# Redesigning a minibinder for a bacterial pyruvate dehydrogenase subunit, one round at a time

The target is the alpha subunit of the E1 component of pyruvate dehydrogenase, from bacteria.

Target sequence: MALSEARKRELLRQMYTIRAFEEKAEQLYALGKVHGTMHLSIGEEASAVGSIAALRPDDLILSTHRGHGHCIAKGADLNRMMAEFMGKESGYCRGRGGSMHIADLEGGNLGANGVVGGGIPIAVGVGLSLKMQKRDQIILCFFGDGAANTGPFHESLNMAAIWKLPVVYVCENNQYAMSFSVKRAFAIEHISDRAAAYGMPGVTVDGNDLLAVYEAVSQAAKRAREGEGPTLVENVTYRWRGHSKSDANRYRTREEIEAWKKKCPIKRFRAHLIEEGVLTEEEADRIEQEAYAAIDAAVAFAEASPEPDLSTIEEGVYA

Starting binder sequence: MTFREKIEKLLKDDGFSEEDFAHFFMGFLLMGNYEEAREILEVMKEKSDNKELVELLEKMLEKV

Modelled complex:
Amino acid sequence: MALSEARKRELLRQMYTIRAFEEKAEQLYALGKVHGTMHLSIGEEASAVGSIAALRPDDLILSTHRGHGHCIAKGADLNRMMAEFMGKESGYCRGRGGSMHIADLEGGNLGANGVVGGGIPIAVGVGLSLKMQKRDQIILCFFGDGAANTGPFHESLNMAAIWKLPVVYVCENNQYAMSFSVKRAFAIEHISDRAAAYGMPGVTVDGNDLLAVYEAVSQAAKRAREGEGPTLVENVTYRWRGHSKSDANRYRTREEIEAWKKKCPIKRFRAHLIEEGVLTEEEADRIEQEAYAAIDAAVAFAEASPEPDLSTIEEGVYA
Amino acid sequence: MTFREKIEKLLKDDGFSEEDFAHFFMGFLLMGNYEEAREILEVMKEKSDNKELVELLEKMLEKV
Repeated sequence: MALSEARKRELLRQMYTIRAFEEKAEQLYALGKVHGTMHLSIGEEASAVGSIAALRPDDLILSTHRGHGHCIAKGADLNRMMAEFMGKESGYCRGRGGSMHIADLEGGNLGANGVVGGGIPIAVGVGLSLKMQKRDQIILCFFGDGAANTGPFHESLNMAAIWKLPVVYVCENNQYAMSFSVKRAFAIEHISDRAAAYGMPGVTVDGNDLLAVYEAVSQAAKRAREGEGPTLVENVTYRWRGHSKSDANRYRTREEIEAWKKKCPIKRFRAHLIEEGVLTEEEADRIEQEAYAAIDAAVAFAEASPEPDLSTIEEGVYA
Repeated sequence: MTFREKIEKLLKDDGFSEEDFAHFFMGFLLMGNYEEAREILEVMKEKSDNKELVELLEKMLEKV
């Protein structure tokens, strides 16, 4: 079903909110206000938002160690996310999960772990549970391209296909700008081409095109929900940060900067919505401003939140 | 077939590793299916040489 104009405006807001959260997280990390190791997904907002927009609210996800966008797109409370990120008692894991371990079980985010691809085999167990309980929900499992060459990836996709589990596997391939490295790691052009080896559909989409992502995952979700089994969706994105600070020494011309801005998933979707008459420039500016303000408010909330009492540390870890 | 019988068949017939069963356990645990998670763990306890893994999973289930 086509997305309404109101829904499209909300999806743009979600992408701005993810960007604002990630930029703020980067700033807070530099100031020493963030606990633990941090991995950012700036530039991948359309993969998170487009994929999760294809789900019902009661559908489930498994996230990754770059999972802030998945959390926000799945409807997480920004105050609780920021508080968790900053190590505060009011966080989702009472400040003990940090950047990499946010879960929101009531919201259907079953969490992430620090192991690359660790959610891939767990999604089989979740899918088994859903199918054996005869629920019409699905589980969407995010993973990065680095997980695709592991034994558990192959075993899990095979099991999901054989048992026709209600799993959608979404690969966020963010090494596209370093395609030389990806070509050395894979004998095939697209990771999604592996799907045929397991007897499931595979599709590769431009992960910076929110509507293309939404359509591909909607088809995968429909198939999974109808008992026809899993699909492997490959969202090809461009990594903006986090590879190497030495790349920051490259001076770019004005023309190069503008070309890069045009590859931004947020700018692309914003431009598309304005061209289609869904919103004006002023309305888009207001959506952006509101998203950044919401993140500033979440920081203020988290800063005012008490730090956890060490005597209760075990109480929050497994509950 | 009971849930336990299904799990025992998977272990016997399909060559799944202890790590695969730990992942099945985690999936059922995350879903709140504690009885099924317990049955997976009991099968693992009978057939696993990895005492450290079994003890870890036992502790996870006890905290539920």

Every structure and every binding effect described here was computed by a model, and none was measured in the lab.

## N to M at position 33, K to A at position 63

The first round changed N33 to methionine and K63 to alanine in the binder. The pair is predicted to weaken binding greatly compared with the starting sequence.

In the starting model, N33 sat in a loop and hydrogen-bonded to S129 and Q133 of the target. K63, in the binder's last helix, had no lasting contact with the target. With both mutations in place, the model no longer settled on a reliable placement for the binder, so there are no new contacts to compare. Losing a polar side chain next to polar neighbors may have contributed, but the two mutations were never separated here, and the contacts cannot settle the matter. The starting sequence remained the parent sequence.

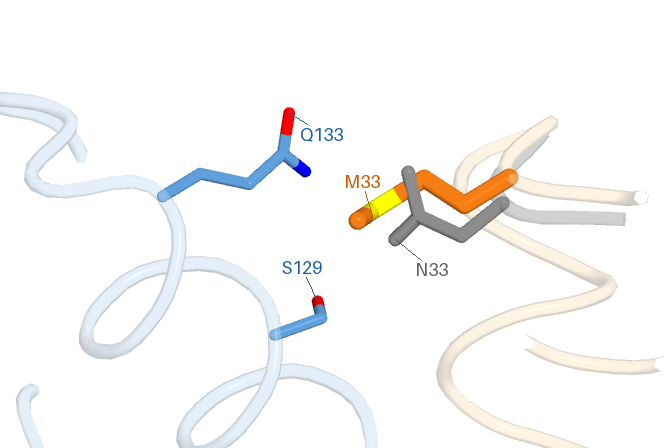
N33M on the binder, near S129 and Q133 of the target, with the old side chain in gray, the new one in orange and the target's residues in blue. The close-ups each come from a single predicted structure, whose polar contacts are dashed; the text counts only contacts that most of the models share.

## K to M at position 6, F to L at position 28

Next, K6 became methionine and F28 became leucine. Together they are predicted to strengthen binding, by a clear margin.

K6, in the first helix, had made only slight contact with the target's M132. As methionine, it rested against W163 instead. F28, in the second helix, had covered L128 and S129, while the smaller leucine sat against G125. The whole binder also shifted: L10 now met M159, F16 traded W163 for E155, and the backbone of S17 hydrogen-bonded to E155. A plausible reason for the gain is that a greasy side chain at position 6 suits the target's tryptophan better than a charged lysine does, though the shift and the change at 28 may matter as much. Both mutations were carried forward into the new parent sequence.

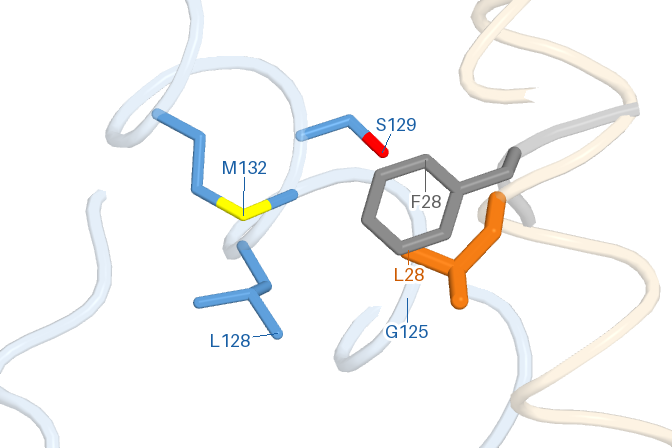
F28L on the binder, with G125, L128, S129 and M132 of the target.

## D to E at position 20, L to R at position 28, M to I at position 31

Three residues of the second helix changed in this round: D20 to glutamate, L28 to arginine and M31 to isoleucine. The combination is predicted to weaken binding severely.

In the parent sequence, D20 touched P152 but lay close to E155, a residue of the same charge. L28 rested on G125. M31 was buried among L60, V126, S129 and L130, and its backbone hydrogen-bonded to Q133. The mutant gave no dependable placement, so none of these contacts can be followed. D20E would have kept the negative charge near E155, and L28R would have put a large charged group where a small greasy one had been; either could have hurt, but this round cannot divide the blame. All three mutations were dropped.

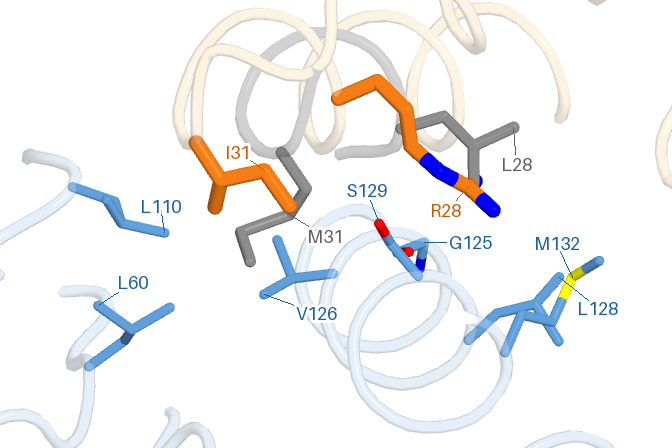
M31I and L28R on the binder, with L60, L110, G125, V126, L128, S129 and M132 of the target.

## M to F at position 6, M to V at position 26

Here M6 became phenylalanine and M26 became valine. The result is predicted to weaken binding by a large amount relative to the parent sequence.

M6 had been resting on W163, and M26, in the second helix, on I122. Both replacements are still hydrophobic, so a loss of greasy character does not explain the drop. The difference may lie in size and shape, since phenylalanine is bulkier and more rigid than methionine and valine is shorter. Without a trustworthy model of the mutant, that remains a guess, and neither mutation can be singled out. The parent sequence kept both methionines.

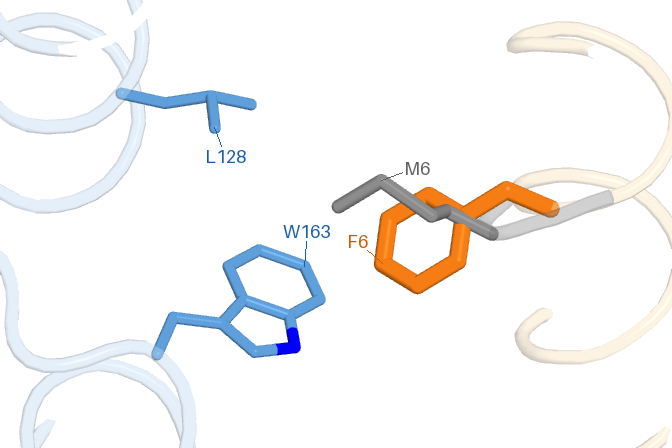
M6F on the binder, with L128 and W163 of the target.

## D to M at position 20

This round made a single mutation, D20 to methionine, and it is predicted to weaken binding.

The aspartate had touched P152 while sitting near the like-charged E155. Methionine removed that clash of charge and gained contact with P121, E155 and S156. Nearby, L10 reached W163 and S17 gained a hydrogen bond to E155, but L28 lost its contact with G125. More contact at position 20 therefore did not bring a better prediction. One likely reason is that methionine, being nonpolar, has no hydrogen bond to offer the charged E155. The parent sequence was left with its aspartate.

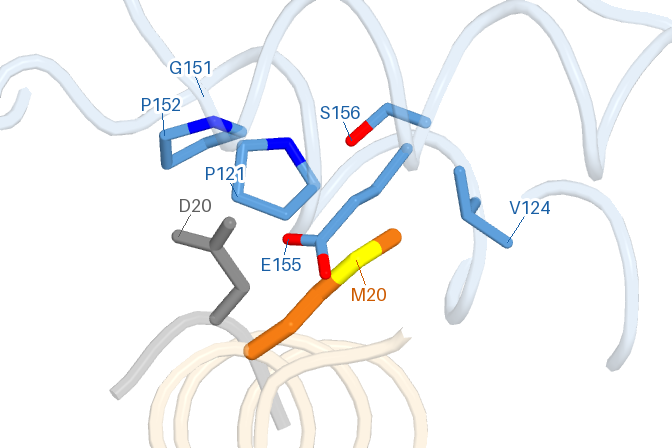
D20M on the binder, with P121, V124, G151, P152, E155 and S156 of the target.

## D to S at position 20

The same position was changed again, this time from aspartate to serine. This one mutation is predicted to strengthen binding greatly.

Serine replaced the uneasy pairing of aspartate and E155 with a hydrogen bond to that same glutamate. S17 added a hydrogen bond of its own to E155. Serine is small, uncharged and polar, which probably suits a spot beside a glutamate: it avoids the repulsion of aspartate and offers the polar contact that methionine lacks. D20S joined K6M and F28L in the parent sequence.

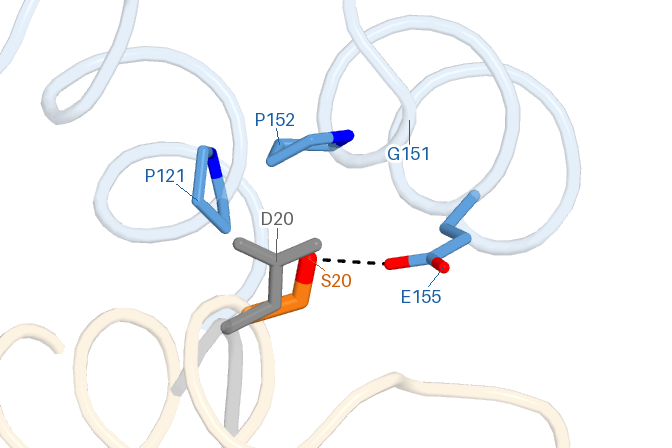
D20S on the binder, with P121, G151, P152 and E155 of the target.

## K to Q at position 12, H to F at position 23

K12 was changed to glutamine and H23 to phenylalanine. The two together are predicted to leave binding about the same.

K12, in the first helix, had no lasting contact with the target before or after. H23, in the second helix, already lay against V115, G118, P121 and I122; phenylalanine kept all of these and added N113. Both side chains are aromatic, which may be why one could stand in for the other so easily. With no clear gain, neither mutation was adopted, and the parent sequence kept K12 and H23.

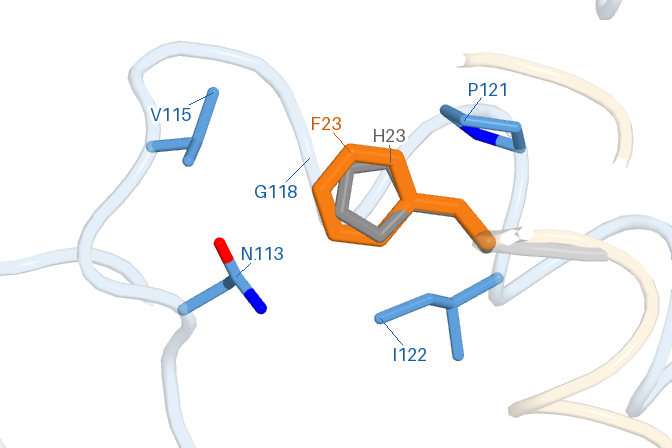
H23F on the binder, with N113, V115, G118, P121 and I122 of the target.

## E to A at position 19, M to W at position 31

E19 became alanine and M31 became tryptophan. The pair is predicted to weaken binding greatly.

E19 had only grazed V115 and P152, and alanine lost even that. The larger change was at position 31. Methionine had sat among L60, V126, S129 and L130; tryptophan held on to L60 and L130, reached L110, and lost V126 and S129. The backbone hydrogen bond to Q133 survived, but nearby N33 lost its own hydrogen bond to Q133. Tryptophan is probably too bulky for the space methionine had filled, although E19A was also present. The parent sequence did not change.

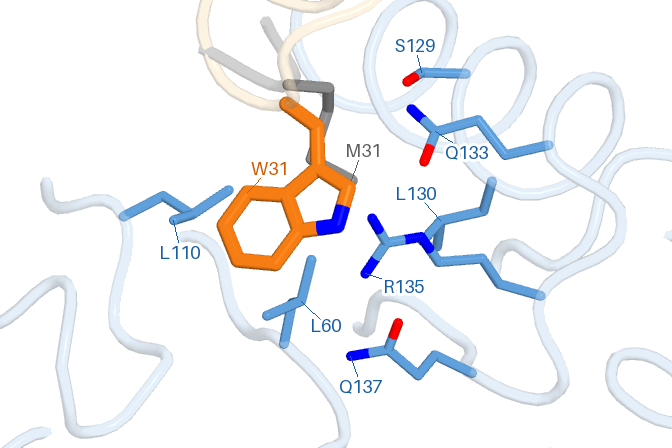
M31W on the binder, with L60, L110, S129, L130, Q133, R135 and Q137 of the target.

## D to K at position 14, H to F at position 23, N to M at position 33

This round combined D14 to lysine, H23 to phenylalanine and N33 to methionine. The trio is predicted to strengthen binding.

D14, in a loop, had no lasting contact with the target, and neither did the lysine. F23 again covered N113, V115, G118, P121 and I122. At position 33, the asparagine's hydrogen bonds to S129 and Q133 gave way to contact with S129, M132 and Q133. Methionine's greasy side chain may pair well with M132, but the three mutations were not tested apart, so the credit stays shared. All three were carried forward into the parent sequence.

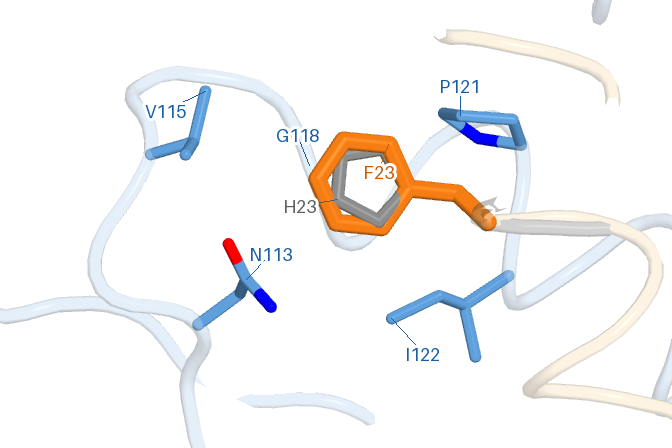
H23F on the binder, with N113, V115, G118, P121 and I122 of the target.

## L to A at position 10, M to Q at position 26, V to I at position 54

L10 became alanine, M26 glutamine and V54 isoleucine. The set is predicted to weaken binding.

L10, in the first helix, had rested on M159. Alanine made only marginal contact with M159 and W163. Q26 still lay against I122, as M26 had, and position 54 had no lasting contact either way. The shortened side chain at position 10 is a reasonable suspect, but placing polar glutamine against I122 could also have cost something. None of the three was kept.

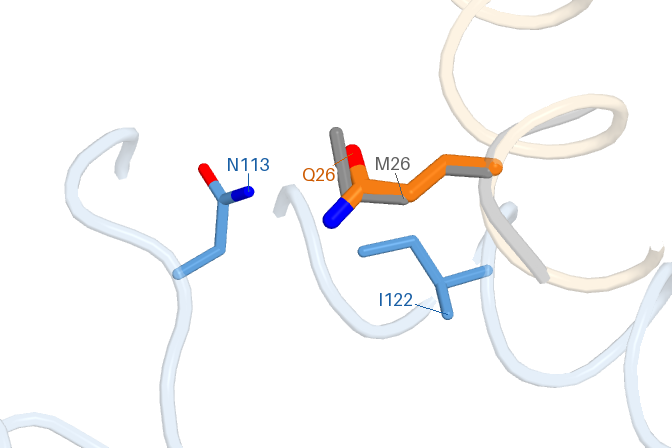
M26Q on the binder, with N113 and I122 of the target.

## R to K at position 4, L to A at position 10

R4 was changed to lysine and L10 to alanine. The double mutant is predicted to weaken binding.

Position 4 had no lasting contact before or after, and both residues there are positively charged. At position 10, leucine's contact with M159 shrank to a light touch. The likeliest reason is that alanine is too small to fill leucine's place, though R4K was not tested alone. The parent sequence kept R4 and L10.

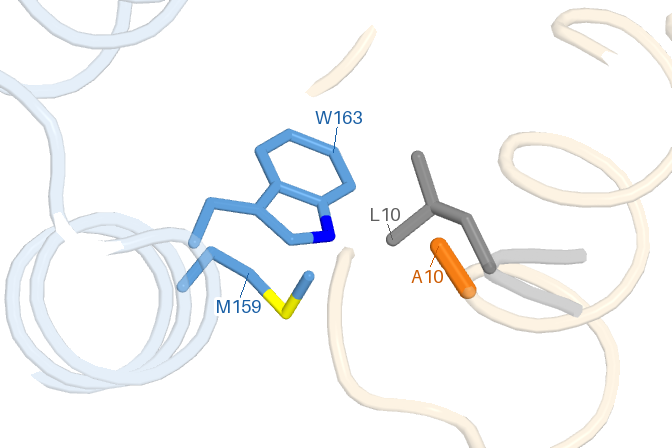
L10A on the binder, with M159 and W163 of the target.

## E to V at position 19

A single mutation, E19 to valine, is predicted to make almost no difference to binding.

The glutamate had brushed against V115 and P152; valine touched only P152, and just as lightly. A side chain with so little contact probably has little influence, even when a charged residue becomes a greasy one. The parent sequence kept its glutamate.

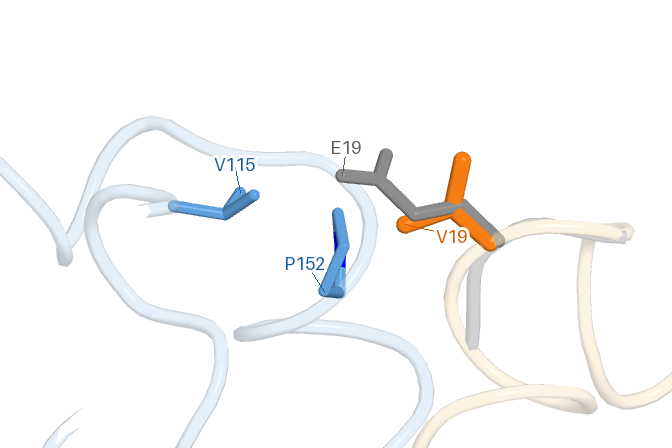
E19V on the binder, with V115 and P152 of the target.

## L to A at position 10, K to Q at position 12, K to A at position 63

L10 became alanine, K12 glutamine and K63 alanine. Together they are predicted to weaken binding.

Positions 12 and 63 had no lasting contact with the target in either version. Alanine at position 10 again left only faint contact with M159 and W163 where leucine had rested on M159. The lost bulk may again explain the drop, though two lysines also disappeared. All three mutations were set aside.

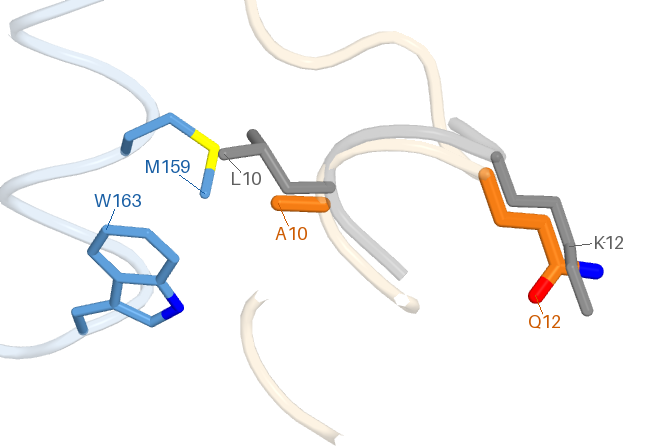
L10A and K12Q on the binder, with M159 and W163 of the target.

## K to E at position 9, L to A at position 10

K9 became glutamate and L10 alanine. This pair, too, is predicted to weaken binding.

Position 9 had no lasting contact before or after. This time A10 settled against W163, and K14 moved in on M159, but F16 lost its contact with V124. The neighbors' rearrangement apparently did not make up for the missing leucine, although the charge reversal at position 9 may have played a part. The parent sequence stayed as it was.

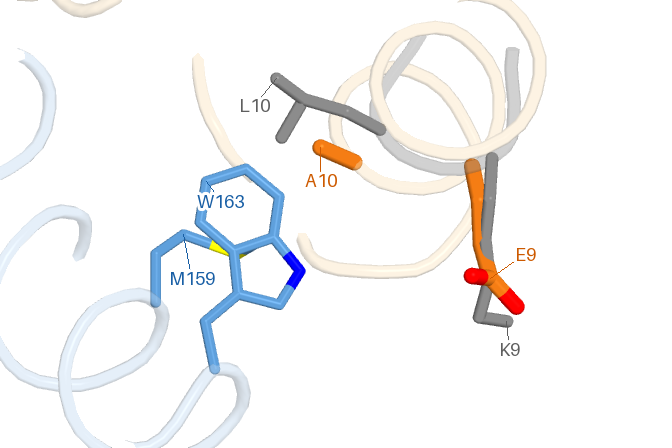
L10A and K9E on the binder, with M159 and W163 of the target.

## M to R at position 6, F to H at position 16, M to S at position 31

M6 became arginine, F16 histidine and M31 serine. The combination is predicted to weaken binding severely.

M6 had rested on W163, F16 on V124, E155 and M159, and M31 among L60, V126, S129 and L130. Each replacement is more polar than the residue it displaced, which probably suits these largely greasy surroundings poorly. The mutant had no reliable placement, so the damage cannot be assigned to any one position. None of the mutations was kept.

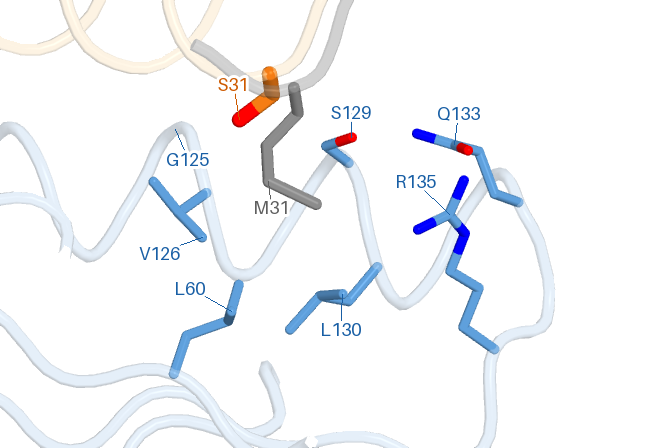
M31S on the binder, with L60, G125, V126, S129, L130, Q133 and R135 of the target.

## The final sequence

The best design overall was the one that added D14K, H23F and N33M to K6M, F28L and D20S. It is predicted to bind far more strongly than the starting sequence.

Final binder sequence: MTFREMIEKLLKDKGFSEESFAFFFMGLLLMGMYEEAREILEVMKEKSDNKELVELLEKMLEKV

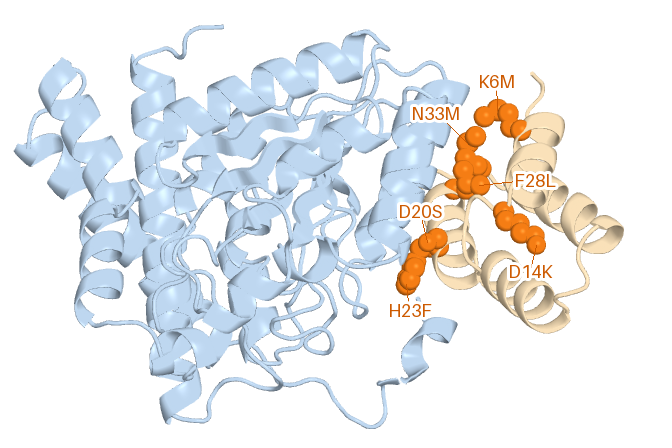
The whole final complex, with the target in pale blue, the binder in pale orange and the side chains that differ from the start as orange spheres.

## What this target wants from a binder

The predictions favor a mostly hydrophobic binder face with a small polar site beside E155. The clearest lesson is at position 20, where single mutations were compared: serine, small and able to hydrogen-bond, is favored over both aspartate, which repels E155, and greasy methionine.

Around M159 and W163, the predictions favor leucine at position 10, since every combination that cut it to alanine came out worse. Methionine at position 6 looks suitable against W163, and phenylalanine at 16 fills the area around V124 and M159, but the evidence for both comes only from combined mutations. At position 31, methionine is the safest choice among L60, V126, S129 and L130: isoleucine, tryptophan and serine all appeared in much weaker designs, though never alone.

An aromatic residue suits position 23, beside V115, P121 and I122, with histidine and phenylalanine perhaps close to interchangeable. Methionine at 26 against I122, leucine at 28 by G125 and methionine at 33 near M132 all belong to the best design, but their separate contributions are unknown. Methionine at 33 also appeared in a much weaker design, so its value may depend on the rest of the sequence.

The predictions advise against negative charge beside E155, against trimming leucine 10, and against swapping the buried methionine at 31 for something bulkier or more polar. Position 19, by contrast, seems free to vary, at least between glutamate and valine.